The target is an N-acyltransferase from the TACK group.

Target sequence: MYPNIVIRLALESDVDAVADLVARLKRLNGEFDPLLKPVDNILSVSKEYVKSKIASSTSVVLVAEVDGKIIGVVIGDIEDRVFYEPRMAGVIREFYILPEYRRKGLGKRMLSEISDSLKRKGAQVIMADFPALNEIAIEFYKRMNFRPVDSVYAKEA

Starting minibinder sequence: SSSSFSSFERAFQAIMSELLEIIRADEEEENEEDAEEAREELADVEELAAEGKSREAYRALAKFLSF

Predicted structure:
Amino acid sequence: MYPNIVIRLALESDVDAVADLVARLKRLNGEFDPLLKPVDNILSVSKEYVKSKIASSTSVVLVAEVDGKIIGVVIGDIEDRVFYEPRMAGVIREFYILPEYRRKGLGKRMLSEISDSLKRKGAQVIMADFPALNEIAIEFYKRMNFRPVDSVYAKEA
Amino acid sequence: SSSSFSSFERAFQAIMSELLEIIRADEEEENEEDAEEAREELADVEELAAEGKSREAYRALAKFLSF
Repeated sequence: MYPNIVIRLALESDVDAVADLVARLKRLNGEFDPLLKPVDNILSVSKEYVKSKIASSTSVVLVAEVDGKIIGVVIGDIEDRVFYEPRMAGVIREFYILPEYRRKGLGKRMLSEISDSLKRKGAQVIMADFPALNEIAIEFYKRMNFRPVDSVYAKEA
Repeated sequence: SSSSFSSFERAFQAIMSELLEIIRADEEEENEEDAEEAREELADVEELAAEGKSREAYRALAKFLSF
């Protein structure tokens, strides 16, 4: 009994809706570590970020839509890993699905579509980065056969 | 030591809030089978937490909320 969900490239007309989801994701990230606390104007920053990514030839922005409502987003970048082989990575930077649309295979569909798009742009490996304590992401990516490759540690200066 | 909350406790409460969103949405949409499943998950998570198995509760919750 699930609604028809369409996955498609984001359009400029989607910026506000996508930015709302990105801002929601960044606010959630702030709960995983104080160093991920979002800036006060996170919605404004998210709008400029999303607009930039939609316009970029080295980025992919996909949305999931049902009945004209955007309920999920995934954003990936092409990155040249100048020190490593393979050189070209597709890096998933943002991935968020509204909670009520989870557990129904939508995440796997969106991951498959953005991976294909990034590969067409030259990605030789698909990577994702996310907060270390984001167990939702950890469980999802493990299920999708991702493994940890790199880490970033921090301490107060 | 005088910390009120740890990063773990904040993370756990943040994703618990998302489970409550699921329950509320499923009840509003009259998706009773899904609502029952989510309420059972909430009960299981709370039972693990009451047994002092907080990290196990967190992982179970995160697995349920996975994309």

All structures and outcomes here are predictions from models, and none has been checked by experiment.

Is the binder mutation set Arg10→Ala, Ala14→Arg and Phe64→Trp predicted to harm or help the complex? Arg10 grazes target Glu31, Ala14 rests against it, and Phe64 lies on target Arg103.

It is predicted to do great harm, and the start remains the running best. The model finds no reliable placement for this candidate. Larger side chains at 14 and 64 may crowd the interface, but no single mutation can be blamed.

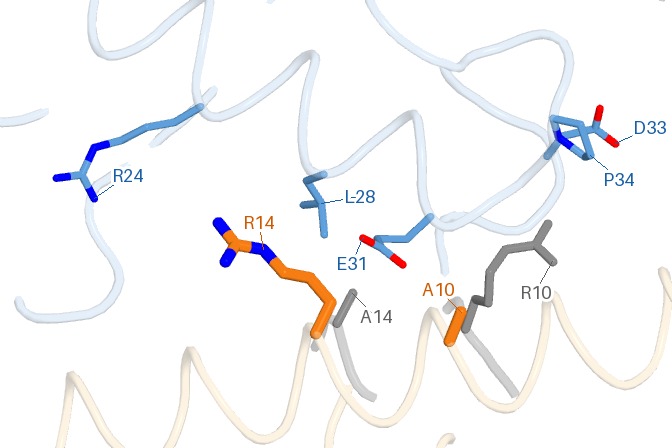
Binder Ala14→Arg and Arg10→Ala near target Leu28 and Glu31, with old side chains gray, new ones orange and target residues blue. These views use one predicted model apiece and draw its polar contacts as dashes; the text counts only contacts that most of the models share.

Which label fits Ala11→Val, Glu18→Asn and Glu21→Met: beneficial, detrimental or neutral? Binder Ala11 touches target Phe32 and shares a backbone hydrogen bond with Glu31. Binder Glu18 meets target Tyr96, Pro99 and Arg102, while Glu21 pairs with target Arg24.

Strongly detrimental, by prediction, with no dependable pose. Removing both glutamates takes away the charges that pair with the two target arginines, a plausible cause.

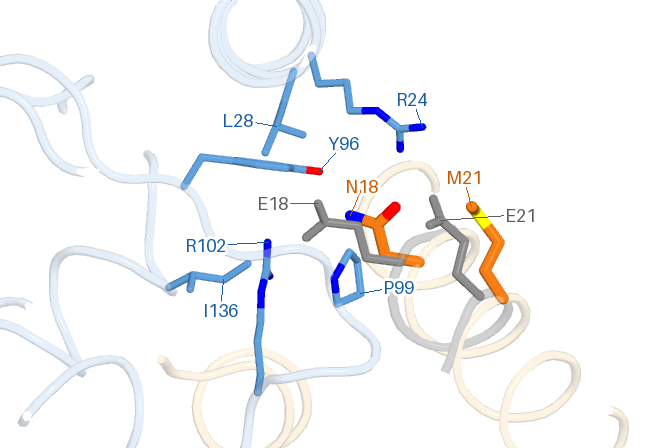
Binder Glu18→Asn and Glu21→Met beside target Arg24, Tyr96, Pro99 and Arg102.

Can I order Ala14→Met, Tyr58→Arg and Arg59→Asn without expecting to lose binding? Binder Ala14 contacts target Glu31. On the third helix, Tyr58 hydrogen-bonds to the backbone of target Leu133 and leans on Glu135, which Arg59 just brushes.

No, predicted binding drops sharply, and the candidate has no trustworthy docked position. Losing the tyrosine or enlarging residue 14 could each be responsible.

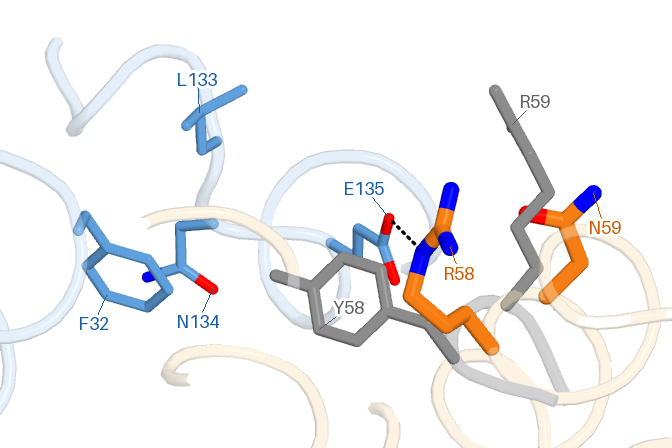
Binder Tyr58→Arg and Arg59→Asn near target Leu133 and Glu135.

Should Phe67→Tyr go into the affinity-maturation round? This terminal binder residue nestles among target Phe95, Tyr96, Ile97, Arg102, Ile136 and Phe140, with a backbone hydrogen bond to Gly107.

Yes, it is predicted to boost binding and becomes the running best. Tyrosine keeps all those contacts and adds a hydrogen bond to the backbone of target Phe95. The ring probably fills the pocket as before while its hydroxyl finds a polar partner.

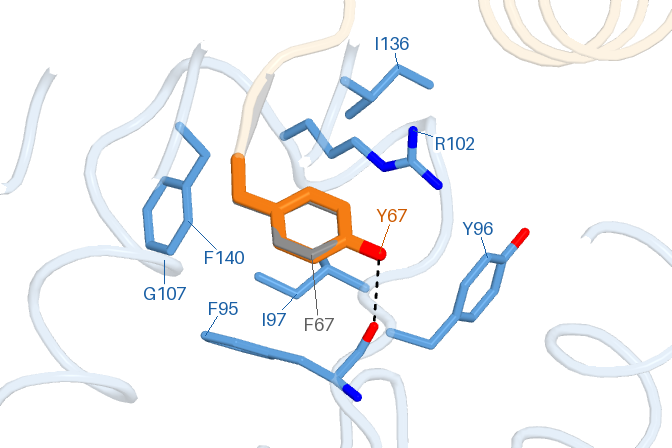
Binder Phe67→Tyr among target Phe95, Tyr96, Ile97, Arg102, Ile136 and Phe140.

True or false: Ala11→Ile, Asp26→Ala and Asp34→Glu strengthen predicted binding? Binder Ala11 sits by target Glu31 and Phe32, Asp26 has no lasting target contact, and Asp34 forms a salt bridge with target Lys104.

True, predicted binding improves, and all three carry forward. Ile11 gives up the backbone bond to target Glu31 but packs against both Phe32 and Leu133. Glu34 keeps the salt bridge, and Ala26 stays clear of the target. Binder Lys63 and Ser66 also reach target Glu139, though Ile15 leaves Phe32 and Tyr67 loses its Gly107 bond. Better coverage of the hydrophobic patch may explain the gain, but Ile11 is not tested alone.

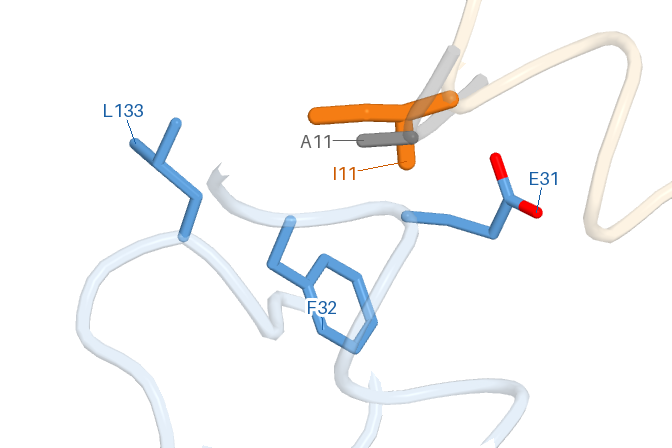
Binder Ala11→Ile beside target Glu31, Phe32 and Leu133.

Could you tell me whether Ala62→Gly tends to improve or spoil modelled binding? Ala62, in the binder's third helix, presses against target Glu135 and Ile136.

It spoils it badly in the model, leaving no convincing pose. Glycine removes the methyl group that touches the target and makes a helix more flexible, so both fit and fold may suffer.

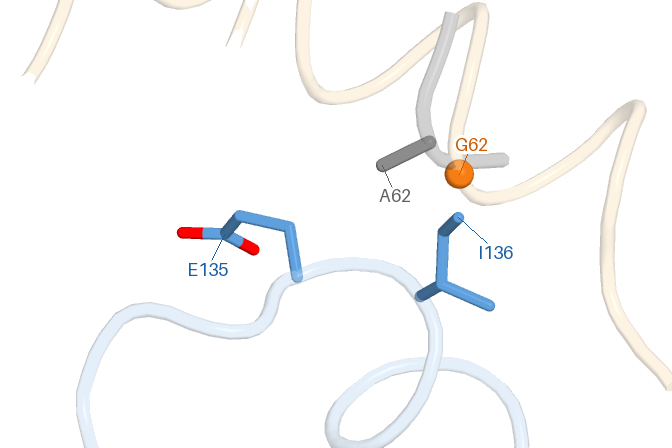
Binder Ala62→Gly facing target Glu135 and Ile136.

Are Ser7→Arg, Glu51→Gln and Tyr58→Asn expected to harm or help? Binder Ser7 skims target Leu133, and Glu51 has no steady partner on the target. Tyr58 lies on target Glu135 and hydrogen-bonds to the backbones of Leu133 and Glu135.

The prediction is harm, so the running best stands. Arg7 gains a salt bridge with target Asp33 and Gln51 remains uninvolved, but Asn58 loses hold of the target, and binder Arg59 no longer packs against Glu135. Asparagine is probably too short to replace the tyrosine.

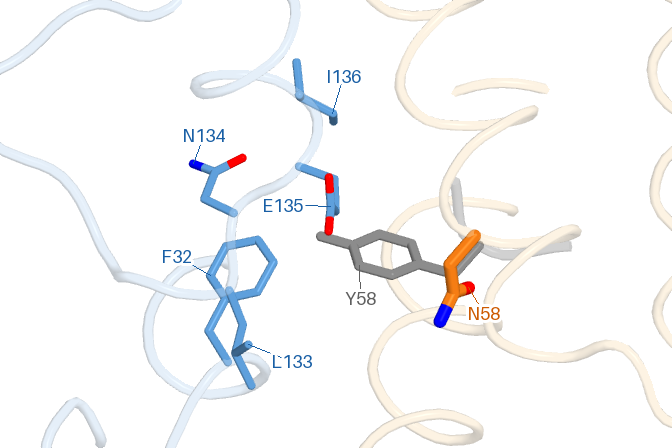
Binder Tyr58→Asn near target Leu133, Glu135 and Ile136.

Would you label Phe12→Leu, Arg55→Lys and Ala62→Gly beneficial, detrimental or neutral? Of these binder residues only Ala62 consistently meets the target, at Glu135 and Ile136.

Highly detrimental, the model says. Gly62 hardly reaches either partner, and Leu12 and Lys55 make no stable target contact. Since the glycine is so damaging alone, it likely accounts for this result too.

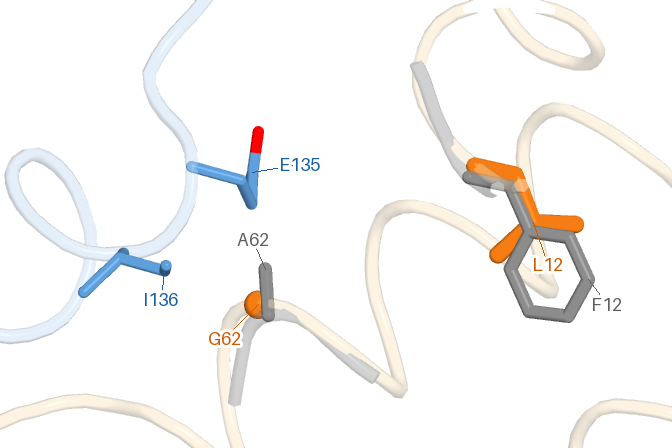
Binder Ala62→Gly and Phe12→Leu, with target Glu135 and Ile136.

Can I order Ala14→Tyr, Ala62→Asp and Leu65→Ala and expect binding to survive? Binder Ala14 touches target Glu31, and Ala62 touches Glu135 and Ile136. Leu65 also covers target Ile136, while its backbone hydrogen-bonds to Arg102.

No, predicted binding falls steeply, and the model cannot place the candidate with confidence. Asp62 would bring negative charge beside target Glu135, Ala65 would cover less of Ile136, and Tyr14 adds bulk. Any of these could contribute.

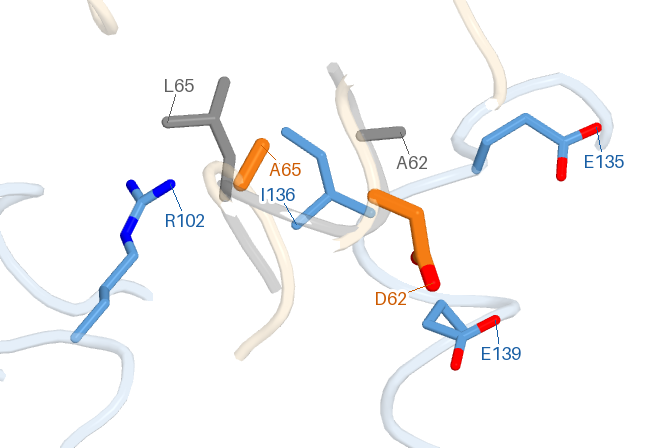
Binder Ala62→Asp and Leu65→Ala, overlaid on the earlier pose near target Arg102, Glu135 and Ile136.

Does Glu21→Trp belong in the maturation round? Binder Glu21 forms a salt bridge with target Arg24 and touches Pro99, but sits near the like charge of Glu100.

It is optional, as predicted binding is about the same, and the running best keeps glutamate. Trp21 lies against target Arg24, Leu98 and Pro99 and hydrogen-bonds to Glu100. These contacts, with relief from repulsion, may offset the lost salt bridge.

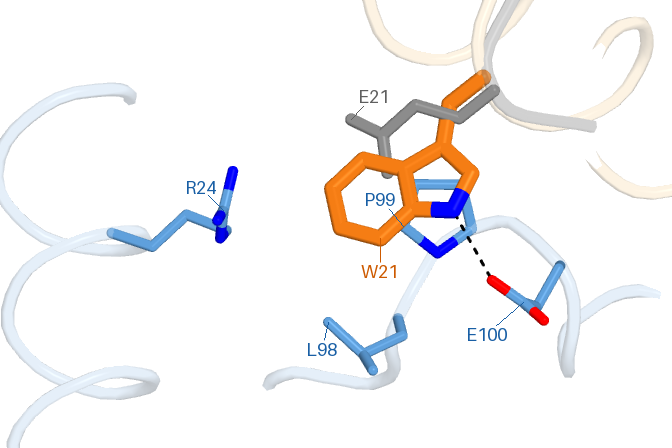
Binder Glu21→Trp among target Arg24, Leu98, Pro99 and Glu100.

True or false: Met16→Lys, Ile22→Val and Arg24→Gln strengthen modelled binding? Binder Ile22 rests on target Pro99, while the binder's Met16 and Arg24 have no regular target contact.

True, modelled binding improves, making this the running best. Val22 still touches target Pro99, Lys16 and Gln24 stay off the interface, and binder Phe64 gains a backbone hydrogen bond to target Arg103. So small a change in contacts does not clearly explain the gain.

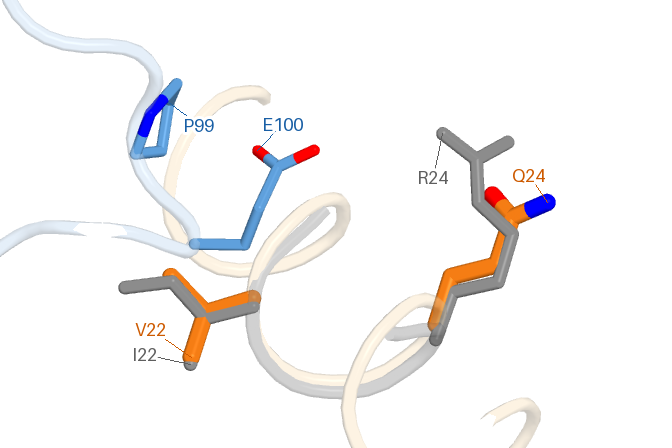
Binder Ile22→Val and Arg24→Gln, with target Pro99 and Glu100.

Please tell me, do Glu18→Asp, Ala25→Arg and Leu65→Ile tend to improve or spoil predicted binding? Binder Glu18 hydrogen-bonds to target Tyr96, pairs with Arg102 and touches Pro99. Ala25 meets target Glu100, and Leu65 contacts Ile136 and Arg102.

They spoil it severely in the model. Asp18 keeps only the Pro99 contact, Arg25 touches Glu100 without forming a salt bridge, and Ile65 retains Ile136 but loses the backbone bond to Arg102. The shorter acid apparently cannot reach its polar partners, though the damage may be shared.

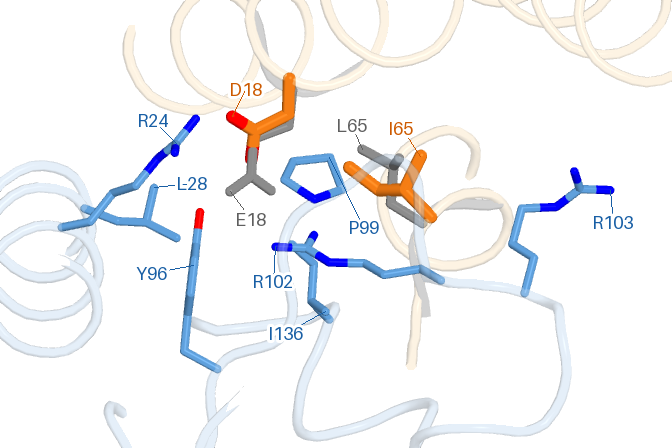
Binder Glu18→Asp and Leu65→Ile near target Tyr96, Pro99, Arg102 and Ile136.

Are Arg10→His, Val22→Ile and Glu34→Asp predicted to be harmful or helpful? In the running best, binder Arg10 and Glu34 form salt bridges with target Glu31 and Lys104 respectively, and Val22 touches target Pro99.

Neither; the prediction is roughly neutral, and none is kept. His10 packs against and hydrogen-bonds to target Glu31, while Ile22 and Asp34 preserve their positions' contacts. Similar chemistry seems to suffice here, even though binder Ile15 slips off target Ile136.

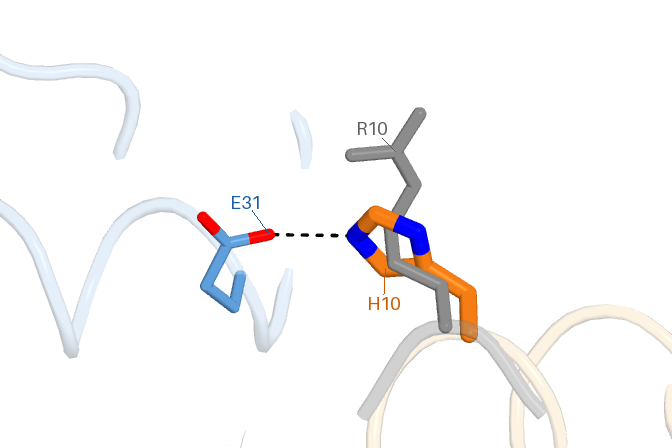
Binder Arg10→His beside target Glu31.

Which label suits Ser1→Met, Gln13→Gly and Glu41→Met: beneficial, detrimental or neutral? None of these binder residues holds a steady contact with the target.

Neutral, as modelled, so the running best is unchanged. The replacements also stay off the interface, which probably explains the tolerance, although binder Leu65 stops packing against target Ile136.

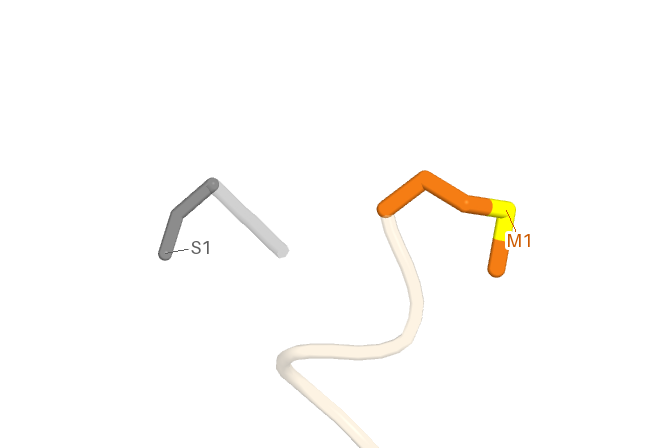
Binder Ser1→Met, with the old binder overlaid on the new pose and no target residue close enough to draw.

Can I order Leu65→Glu without a predicted loss of binding? Binder Leu65 sits on target Ile136, with its backbone hydrogen-bonded to Arg102.

No, binding is predicted to drop greatly. Glu65 still touches target Ile136 and gains a salt bridge with Arg102, but the backbone bond disappears and the binder's tail rearranges. Ser66 loses its hydrogen bonds to target Phe140 and Arg143, and Tyr67 loses its bond to Phe95. The new charge pair seems to pull the tail out of position.

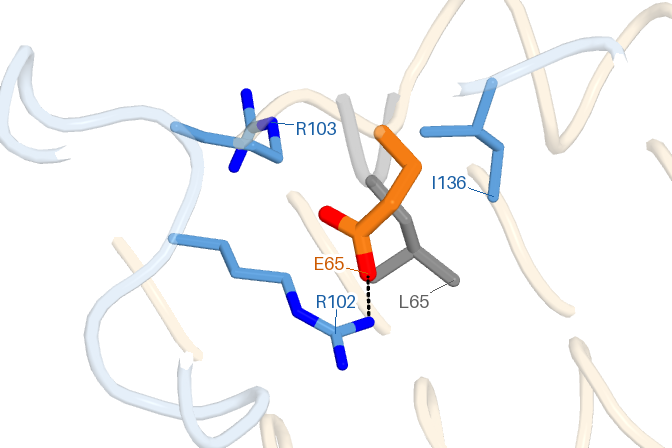
Binder Leu65→Glu near target Arg102, Arg103 and Ile136.

Should Arg10→Asn, Asn31→Tyr and Tyr67→Ile go forward for maturation? Binder Arg10 pairs with target Glu31, binder Asn31 grazes target Met1, and Tyr67 fills the pocket around target Phe95.

No, they are predicted to undermine binding. Tyr31 gains a hydrogen bond to the backbone of target Met1, but Asn10 loses Glu31. Ile67 gives up the Phe95 hydrogen bond and the packing against target Tyr96 and Ile136. An underfilled pocket is a likely cause, alongside the lost salt bridge.

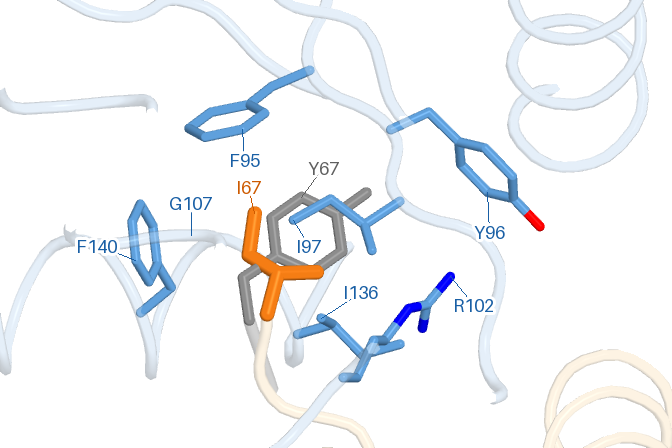
Binder Tyr67→Ile among target Phe95, Tyr96, Ile97, Arg102, Ile136 and Phe140.

The best design overall combines Ala11→Ile, Met16→Lys, Ile22→Val, Arg24→Gln, Asp26→Ala, Asp34→Glu and Phe67→Tyr. It has a confidently modelled interface and is predicted to bind far better than the start.

Final sequence: SSSSFSSFERIFQAIKSELLEVIQAAEEEENEEEAEEAREELADVEELAAEGKSREAYRALAKFLSY

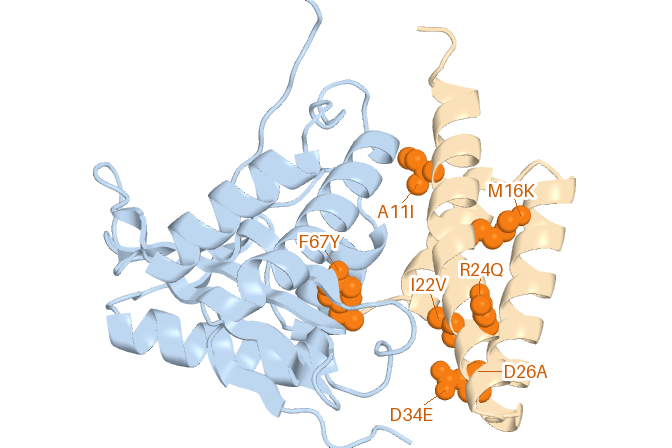
The final complex, with the target pale blue, the binder pale orange and side chains that differ from the start as orange spheres.

What does this target want from a binder? The predictions favor tyrosine at binder position 67, filling the target's Phe95 pocket and bonding to its backbone, with Ala62 and Leu65 against target Ile136. Those three preferences rest on single mutations. Combined mutations suggest keeping Tyr58 by target Leu133 and Glu135, hydrophobic Ile11 on target Phe32 and Leu133, and Glu18 long enough to reach target Tyr96 and Arg102. Binder acids at 34 and 37 complement target Lys104 and Arg103.

The models allow glutamate or tryptophan at binder position 21, and appear to tolerate conservative swaps at 22 and 34. They disfavor glycine at 62 and glutamate at 65 and, less certainly, bulk at 14 or a smaller side chain at 58 or 67. A new salt bridge is a poor trade if it unsettles the hydrogen bonds of the binder's tail.